The starting design was an antibody Fv, a pair of heavy and light variable domains, modelled against an HNH domain-containing protein.

Target sequence: MAFSEDIVSQAWKRAGGKCECRRSICGHSGRCNKTLLWGSRGADTEYGWEVHHINSDGPDSLSNCEILCQKCHKNTQSYGG

Starting design: VH: QVQLQESGPGLVKPSETLSLTCTVSGFSVSKYFSHWVRQAPGKGLEWLGVILNSGTTYYNTPFTSRLTISVDTSKNQFSLKLSSVTAADTAVYYCARNEKEVIKHWGQGTLVTVSS VL: EIVLTQSPDFQSVTPKEKVTITCRASQSVEYYLHWYQQKPDQSPKLLIKHISFPLSGIPSRFSGSGSGTDFTLTINSLEAEDAATYYCQQDLNLPPTFGQGTKLEIK

Folding the sequences together gives this model.
């Protein structure tokens, strides 16, 4: 399962170039808002980021897509091996 | 297959420490978030706390001074200790694990009675 | 802490009727709202995650809907085996919280 590039572009615009995670178990209060760089997509670097399925069994839709900094993304990866 | 099972004493005296262990199989405890949830007889579900695979713990506010959750990776177990118990701590205690983003896998639960 | 309030607390229901259970959150939980079923002397079973996504093996008569603060679990044609207590649960904010539960009994 993979988001189309059109969906990723829309999600990035919605995110305003910042991490969209709102789950406080990741260690932030409210939305994370860590600043990201478009060019750092998929890079495990300070401004790196990933596209994430909110529901891992859900569709490749904009509403099921969130932009995550590497820290918050790694927290989702630790849920499933 | 994923399995979790609680073990420990079913009877604990007031003021003592309630100690439970969750033995897991089908996965490594070091790779997932591990939760404790309890349910007083005839009552609803109450989340107690979680230990992340990083070792970071979060405890529900009423329990922050009394609750410790820990992991023993060599035995593939995680544990709960609740100090200074009273009758209000009588409950069925469940260990549980996330499946991705949501708590999905639960042990069968073990009743702990706090009584003189 | 986000409080989840379910309605009704209890309902006695005739088989094949439609059952609606509501869950109201004290503040938005966005889409981080899940439903569990708990039969007597059993551990909770996850039915529906993220408002409306049923788990594998859940009968199609179960559905979830809602958004933000107001959520509904629907059983379109109740079966005798559906007698249980149902809980909504949020995990947007720590601590994760459960609703107080809705007990369904067969009439």

Every structure and outcome here came from computation rather than experiment. Numbering runs sequentially along each chain, not by an antibody scheme.

Heavy Phe33, Leu52 and Tyr58 and light Leu94 gathered around target Ile25, while light Leu92 and Leu94 used their backbones to hydrogen-bond to target Ser24. Light Glu30 formed a salt bridge with target Arg22, and light Tyr32 hydrogen-bonded to target Arg23. Light Lys49, His50 and Phe53 lay along the target loop from Ile54 to Pro59, with the lysine pairing with its Asp57. In heavy CDR3, Lys100 touched target Ser56, Glu101 hydrogen-bonded to target His52, and Asn98 and Glu101 leaned on target Tyr79.

Each trial was compared with the parent, meaning the best design up to that point.

## Trial 1: light F53K and N93L

When light F53K and N93L were applied, binding was predicted to weaken sharply. Light Phe53 had covered target Asn55, Gly58 and Pro59, whereas light Asn93 had only grazed target Arg22 and Ser24. The variant could not be placed reliably. Losing the aromatic ring was a plausible cause, though neither swap was tested alone.

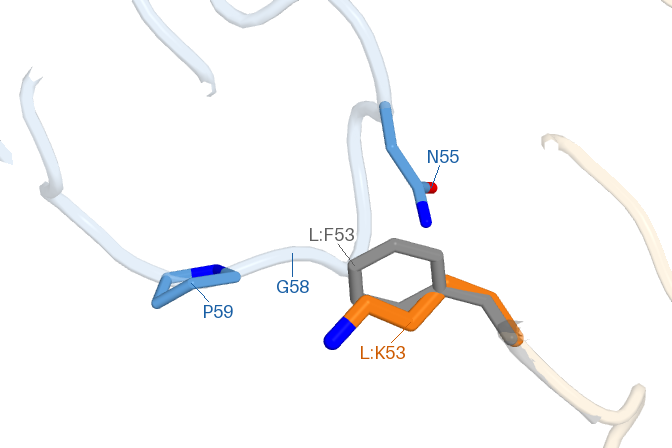
Light F53K, overlaid on the parent's pose near target Asn55, Gly58 and Pro59, with the old side chain gray, the new one orange and target residues blue. Dashes in these pictures mark polar contacts in a single prediction; a bond that most other predictions lack is treated as absent in the text.

## Trial 2: heavy K100M

Judged against the parent, heavy K100M gave greatly diminished predicted binding. The lysine had rested against target Ser56, and the variant yielded no dependable pose. Methionine is similarly long but uncharged, which suggested that the charge mattered.

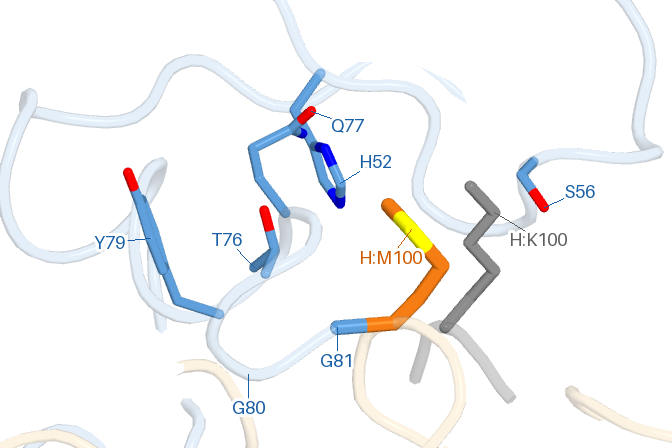
Heavy K100M amid target residues including His52, Ser56 and Tyr79.

## Trial 3: light Y31L and F53W

Light Y31L with F53W was predicted to enhance affinity, and the pair became the parent. Light Tyr31 had made no lasting contact, but leucine there met target Ile54, a natural match of two aliphatic side chains. Light Trp53 kept the old contacts with target Asn55 and Gly58 and traded Pro59 for Asp57. The new hydrophobic contact, the broader ring or both could have helped.

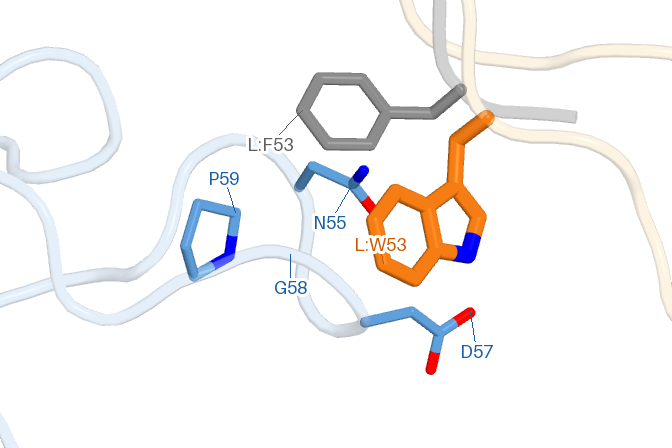
Light F53W beside target Asn55, Asp57, Gly58 and Pro59.

## Trial 4: light Y32F

Light Y32F improved predicted affinity and was carried forward. Removing the hydroxyl cost a hydrogen bond to target Arg23, but the ring still lay against that arginine and target Ile54. Light Leu92 lost contact with the same arginine, while heavy Glu101 gained a salt bridge to it. The swap may have freed the arginine for a charged partner, which could more than repay a neutral hydrogen bond.

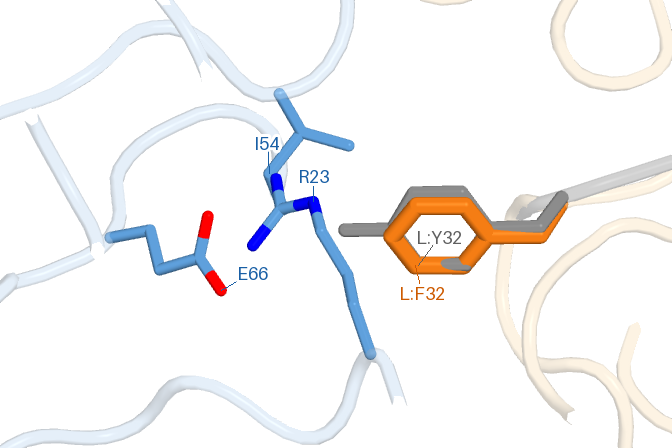
Light Y32F with target Arg23, Ile54 and Glu66.

## Trial 5: heavy E101D

Swapped into the parent, heavy E101D impaired modelled binding. The glutamate had paired with target Arg23, hydrogen-bonded to His52 and contacted Thr76 and Tyr79. Aspartate bonded to target Ser56 instead, and heavy Lys100 lost the salt bridge it had by then formed with target Asp57. The charge was unchanged, so a side chain shorter by one carbon probably lacked the reach.

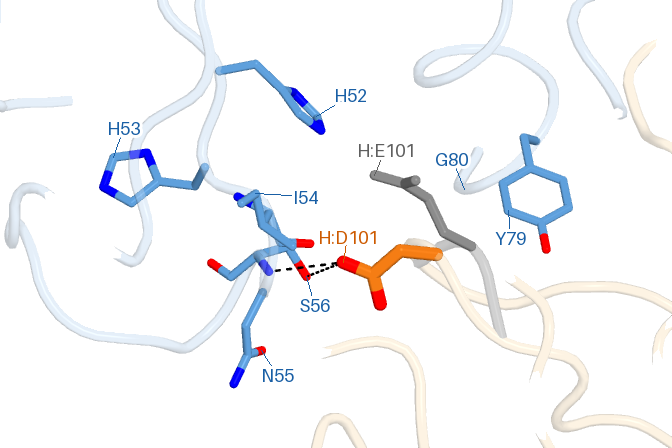
Heavy E101D near target His52, Ser56 and Tyr79.

## Trial 6: heavy K100I and light L94R

With heavy K100I and light L94R applied, binding was expected to be far weaker. Heavy Lys100 had paired with target Asp57 and shared a backbone hydrogen bond with target Gly80, while light Leu94 had nestled against target Ser24 and Ile25. No trustworthy pose emerged. Removing a paired charge and putting a new charge beside a hydrophobic residue were both possible causes.

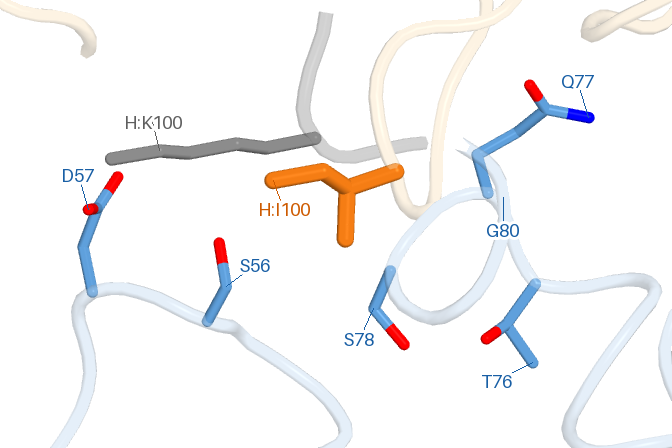
Heavy K100I with target residues including Ser56, Asp57 and Gly80.

## Trial 7: heavy Y58K and light P96F

Against the parent, heavy Y58K with light P96F conferred better computed binding, and both swaps were kept. Heavy Tyr58 had pressed on target Ile25, whereas lysine only brushed it and target Gly27. Light Pro96 had had no steady partner, but phenylalanine reached target Ile25. One aromatic contact thus replaced another from the opposite chain. The new ring was a plausible source of the gain, but the two effects could not be separated.

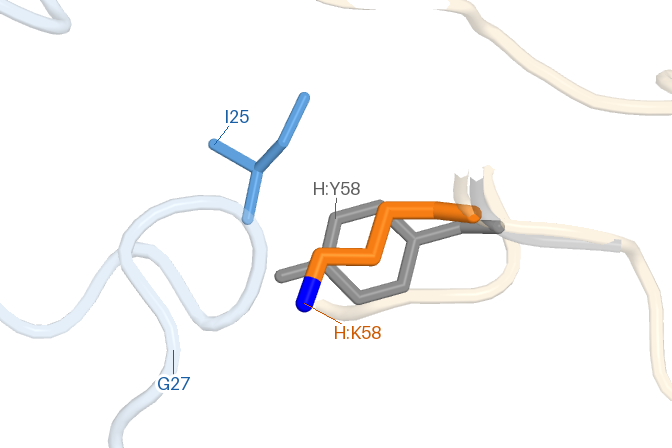
Heavy Y58K beside target Ile25 and Gly27.

## Trial 8: heavy K100I and E101Y

Heavy K100I with E101Y was predicted to reduce affinity severely. The isoleucine touched target Ser56 and Tyr79, and the tyrosine lay against target Arg23, Ile25 and Thr76. Gone were the salt bridges to target Asp57 and Arg23 and the hydrogen bond to His52. Nonpolar contact apparently could not replace these polar pairings.

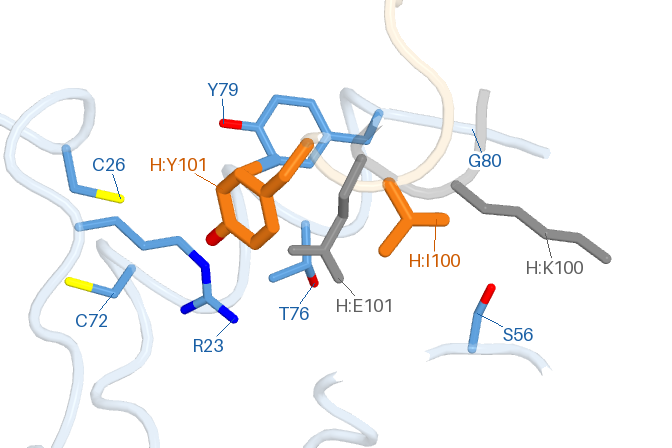
Heavy E101Y and K100I near target Arg23, Ser56, Thr76 and Tyr79.

## Trial 9: heavy N53T

Heavy N53T left predicted affinity about where it was and was not adopted. The asparagine had made no consistent contact, while threonine touched target Ser78 and hydrogen-bonded to it. Such a bond may simply replace one with water, which could explain the lack of a clear gain.

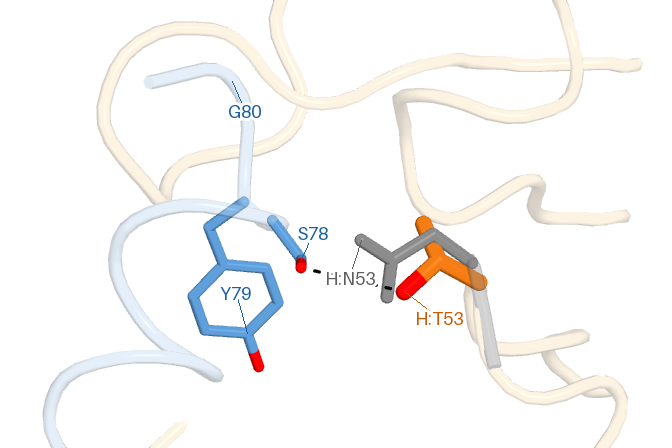
Heavy N53T with target Ser78, Tyr79 and Gly80.

## Trial 10: heavy E101G and light W53Y

Introduced together, heavy E101G and light W53Y impaired predicted binding. Glycine gave up the glutamate's contacts with target Arg23, His52 and Thr76, making only a backbone hydrogen bond to target Tyr79. Light Tyr53 stayed on target Asn55 and Gly58 but exchanged Asp57 for Pro59, and heavy Tyr32 picked up target Gly80. The missing carboxylate seemed the likelier cost, although the smaller ring may have contributed.

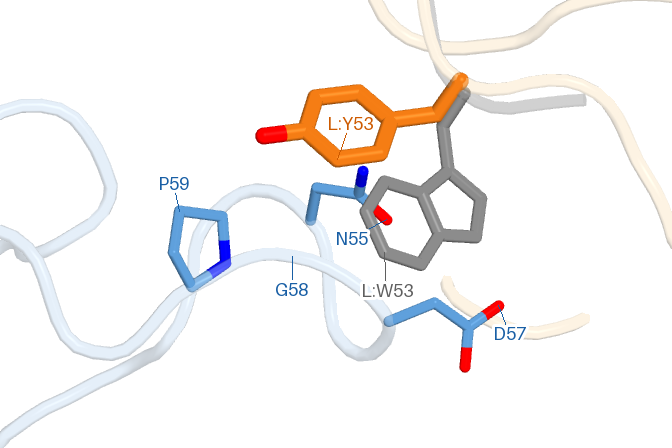
Light W53Y beside target Asn55, Asp57, Gly58 and Pro59.

## Trial 11: heavy K31I and light L94F

When heavy K31I and light L94F were applied, modelled binding weakened. Local contacts did not explain this: heavy residue 31 still skimmed target Ser78, and light Phe94 kept the leucine's contacts with target Ser24 and Ile25. Elsewhere, heavy Leu52 left target Ile25 and heavy Glu101 lost its bonds to target Arg23 and His52, while heavy CDR3 gained hydrogen bonds to the target backbone. One or both swaps may have nudged the interface into a poorer arrangement.

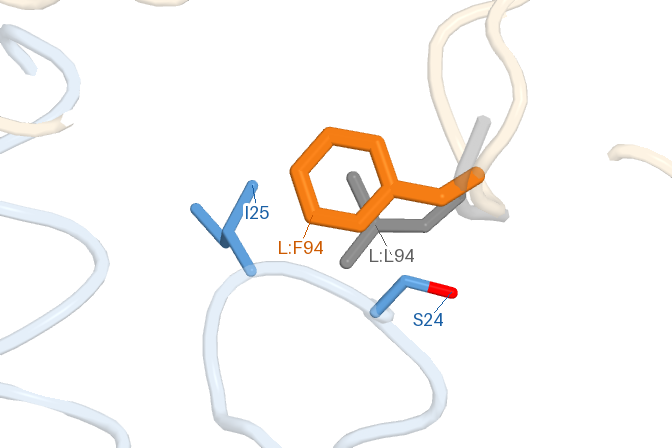
Light L94F with target Ser24 and Ile25.

## Trial 12: heavy L52V and E101W

Relative to the parent, heavy L52V with E101W gave much poorer predicted binding. Valine retained the leucine's contact with target Ile25. Tryptophan spread across target Arg23, Ile25, Cys26, Asn75 and Thr76 and even kept a hydrogen bond to His52. It could not pair with the arginine's charge, however, and heavy Lys100 lost its salt bridge to target Asp57. A wider footprint seemed a poor exchange for complementary charges.

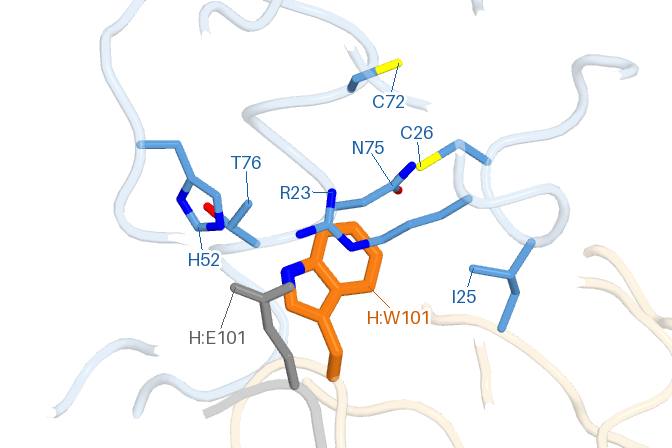
Heavy E101W among target residues including Arg23, Ile25, His52 and Thr76.

## Trial 13: light L94P

Light L94P was predicted to lower affinity steeply. Proline still touched target Ile25 but lost the leucine's packing and backbone hydrogen bond with target Ser24. Proline has no backbone amide hydrogen and restricts a loop's shape, either of which could account for that loss. New heavy-chain contacts with target Ser56, Ser78 and Gly80 did not compensate.

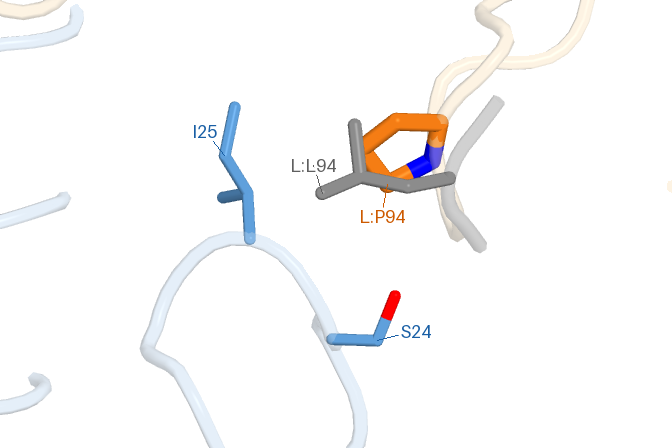
Light L94P beside target Ser24 and Ile25.

## Trial 14: heavy L52I and light K49E

Heavy L52I with light K49E greatly weakened computed affinity. Light Lys49, a framework residue, had formed a salt bridge with target Asp57. Glutamate touched target Asn55 and placed a negative charge near that aspartate, probably turning attraction into repulsion. Heavy Ile52 also made only faint contact with target Ile25, so it may have shared the blame.

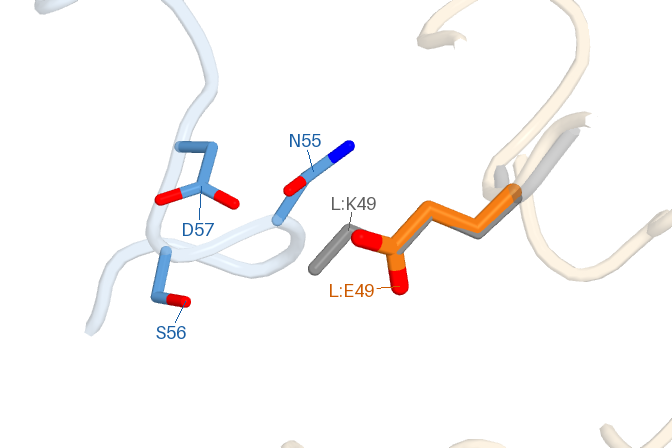
Light K49E with target Asn55, Ser56 and Asp57.

## Trial 15: heavy L52I and K100F

Swapped into the parent, heavy L52I and K100F reduced modelled binding. Isoleucine again loosened the hold on target Ile25, merely grazing it and Asn75. Phenylalanine met target Ser56, Gln77 and Gly81 in place of the lysine's salt bridge to target Asp57. Either loss could have outweighed these contacts and a new hydrogen bond from light His50 to the backbone of target Ile54.

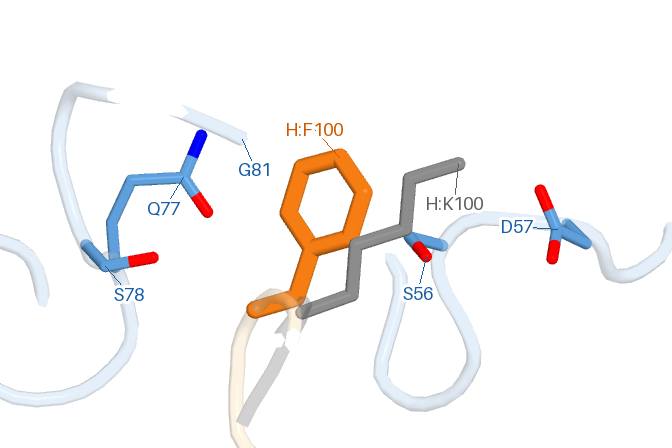
Heavy K100F near target Ser56, Asp57, Gln77 and Gly81.

## Trial 16: heavy Y32N and light K49L

Once heavy Y32N and light K49L were applied, binding was expected to fall sharply. Heavy Asn32 lost the tyrosine's glancing contacts with target Ser78 and Tyr79. Light Leu49 gave up the salt bridge to target Asp57 and scarcely reached Asn55. Heavy Glu101 also parted from target Arg23, His52 and Thr76, suggesting that the disturbance spread beyond the swapped sites.

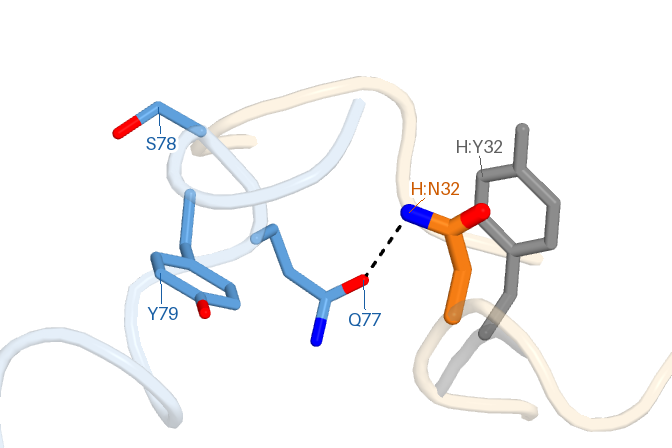
Heavy Y32N with target Gln77, Ser78 and Tyr79.

## The best design and what the predictions favored

The design from trial 7 ranked best overall, with predicted binding far better than the start's and a confidently modelled interface. It carried heavy Y58K and light Y31L, Y32F, F53W and P96F.

Final design: VH: QVQLQESGPGLVKPSETLSLTCTVSGFSVSKYFSHWVRQAPGKGLEWLGVILNSGTTKYNTPFTSRLTISVDTSKNQFSLKLSSVTAADTAVYYCARNEKEVIKHWGQGTLVTVSS VL: EIVLTQSPDFQSVTPKEKVTITCRASQSVELFLHWYQQKPDQSPKLLIKHISWPLSGIPSRFSGSGSGTDFTLTINSLEAEDAATYYCQQDLNLPFTFGQGTKLEIK

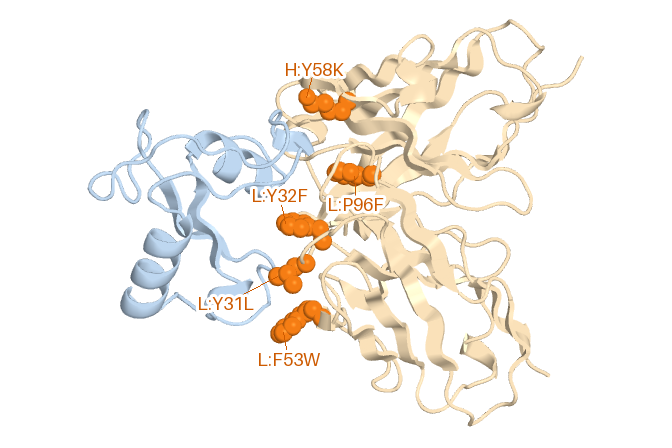
The final complex, with the target pale blue, the binder pale orange and side chains that differ from the start as orange spheres.

The predictions favored matched charges: a glutamate at heavy 101 long enough to reach target Arg23 and His52, and lysines at heavy 100 and light 49 facing target Asp57. Light Glu30 paired with target Arg22, though it was never varied.

Around those charges, they favored hydrophobic and aromatic side chains. Heavy Phe33 and Leu52 and light Leu94 and Phe96 surrounded target Ile25, light Leu31 and Phe32 covered target Ile54, and light Trp53 lay along the adjoining loop. The backbones of light Leu92 and Leu94 held target Ser24. Of the retained swaps, only light Y32F was shown to help on its own.

The single swaps argued against shortening heavy Glu101, replacing heavy Lys100 with methionine, or placing proline at light 94. The paired swaps, less conclusively, argued against an acid near target Asp57 and against trading a salt bridge for an uncharged side chain, even one that touched more of the target.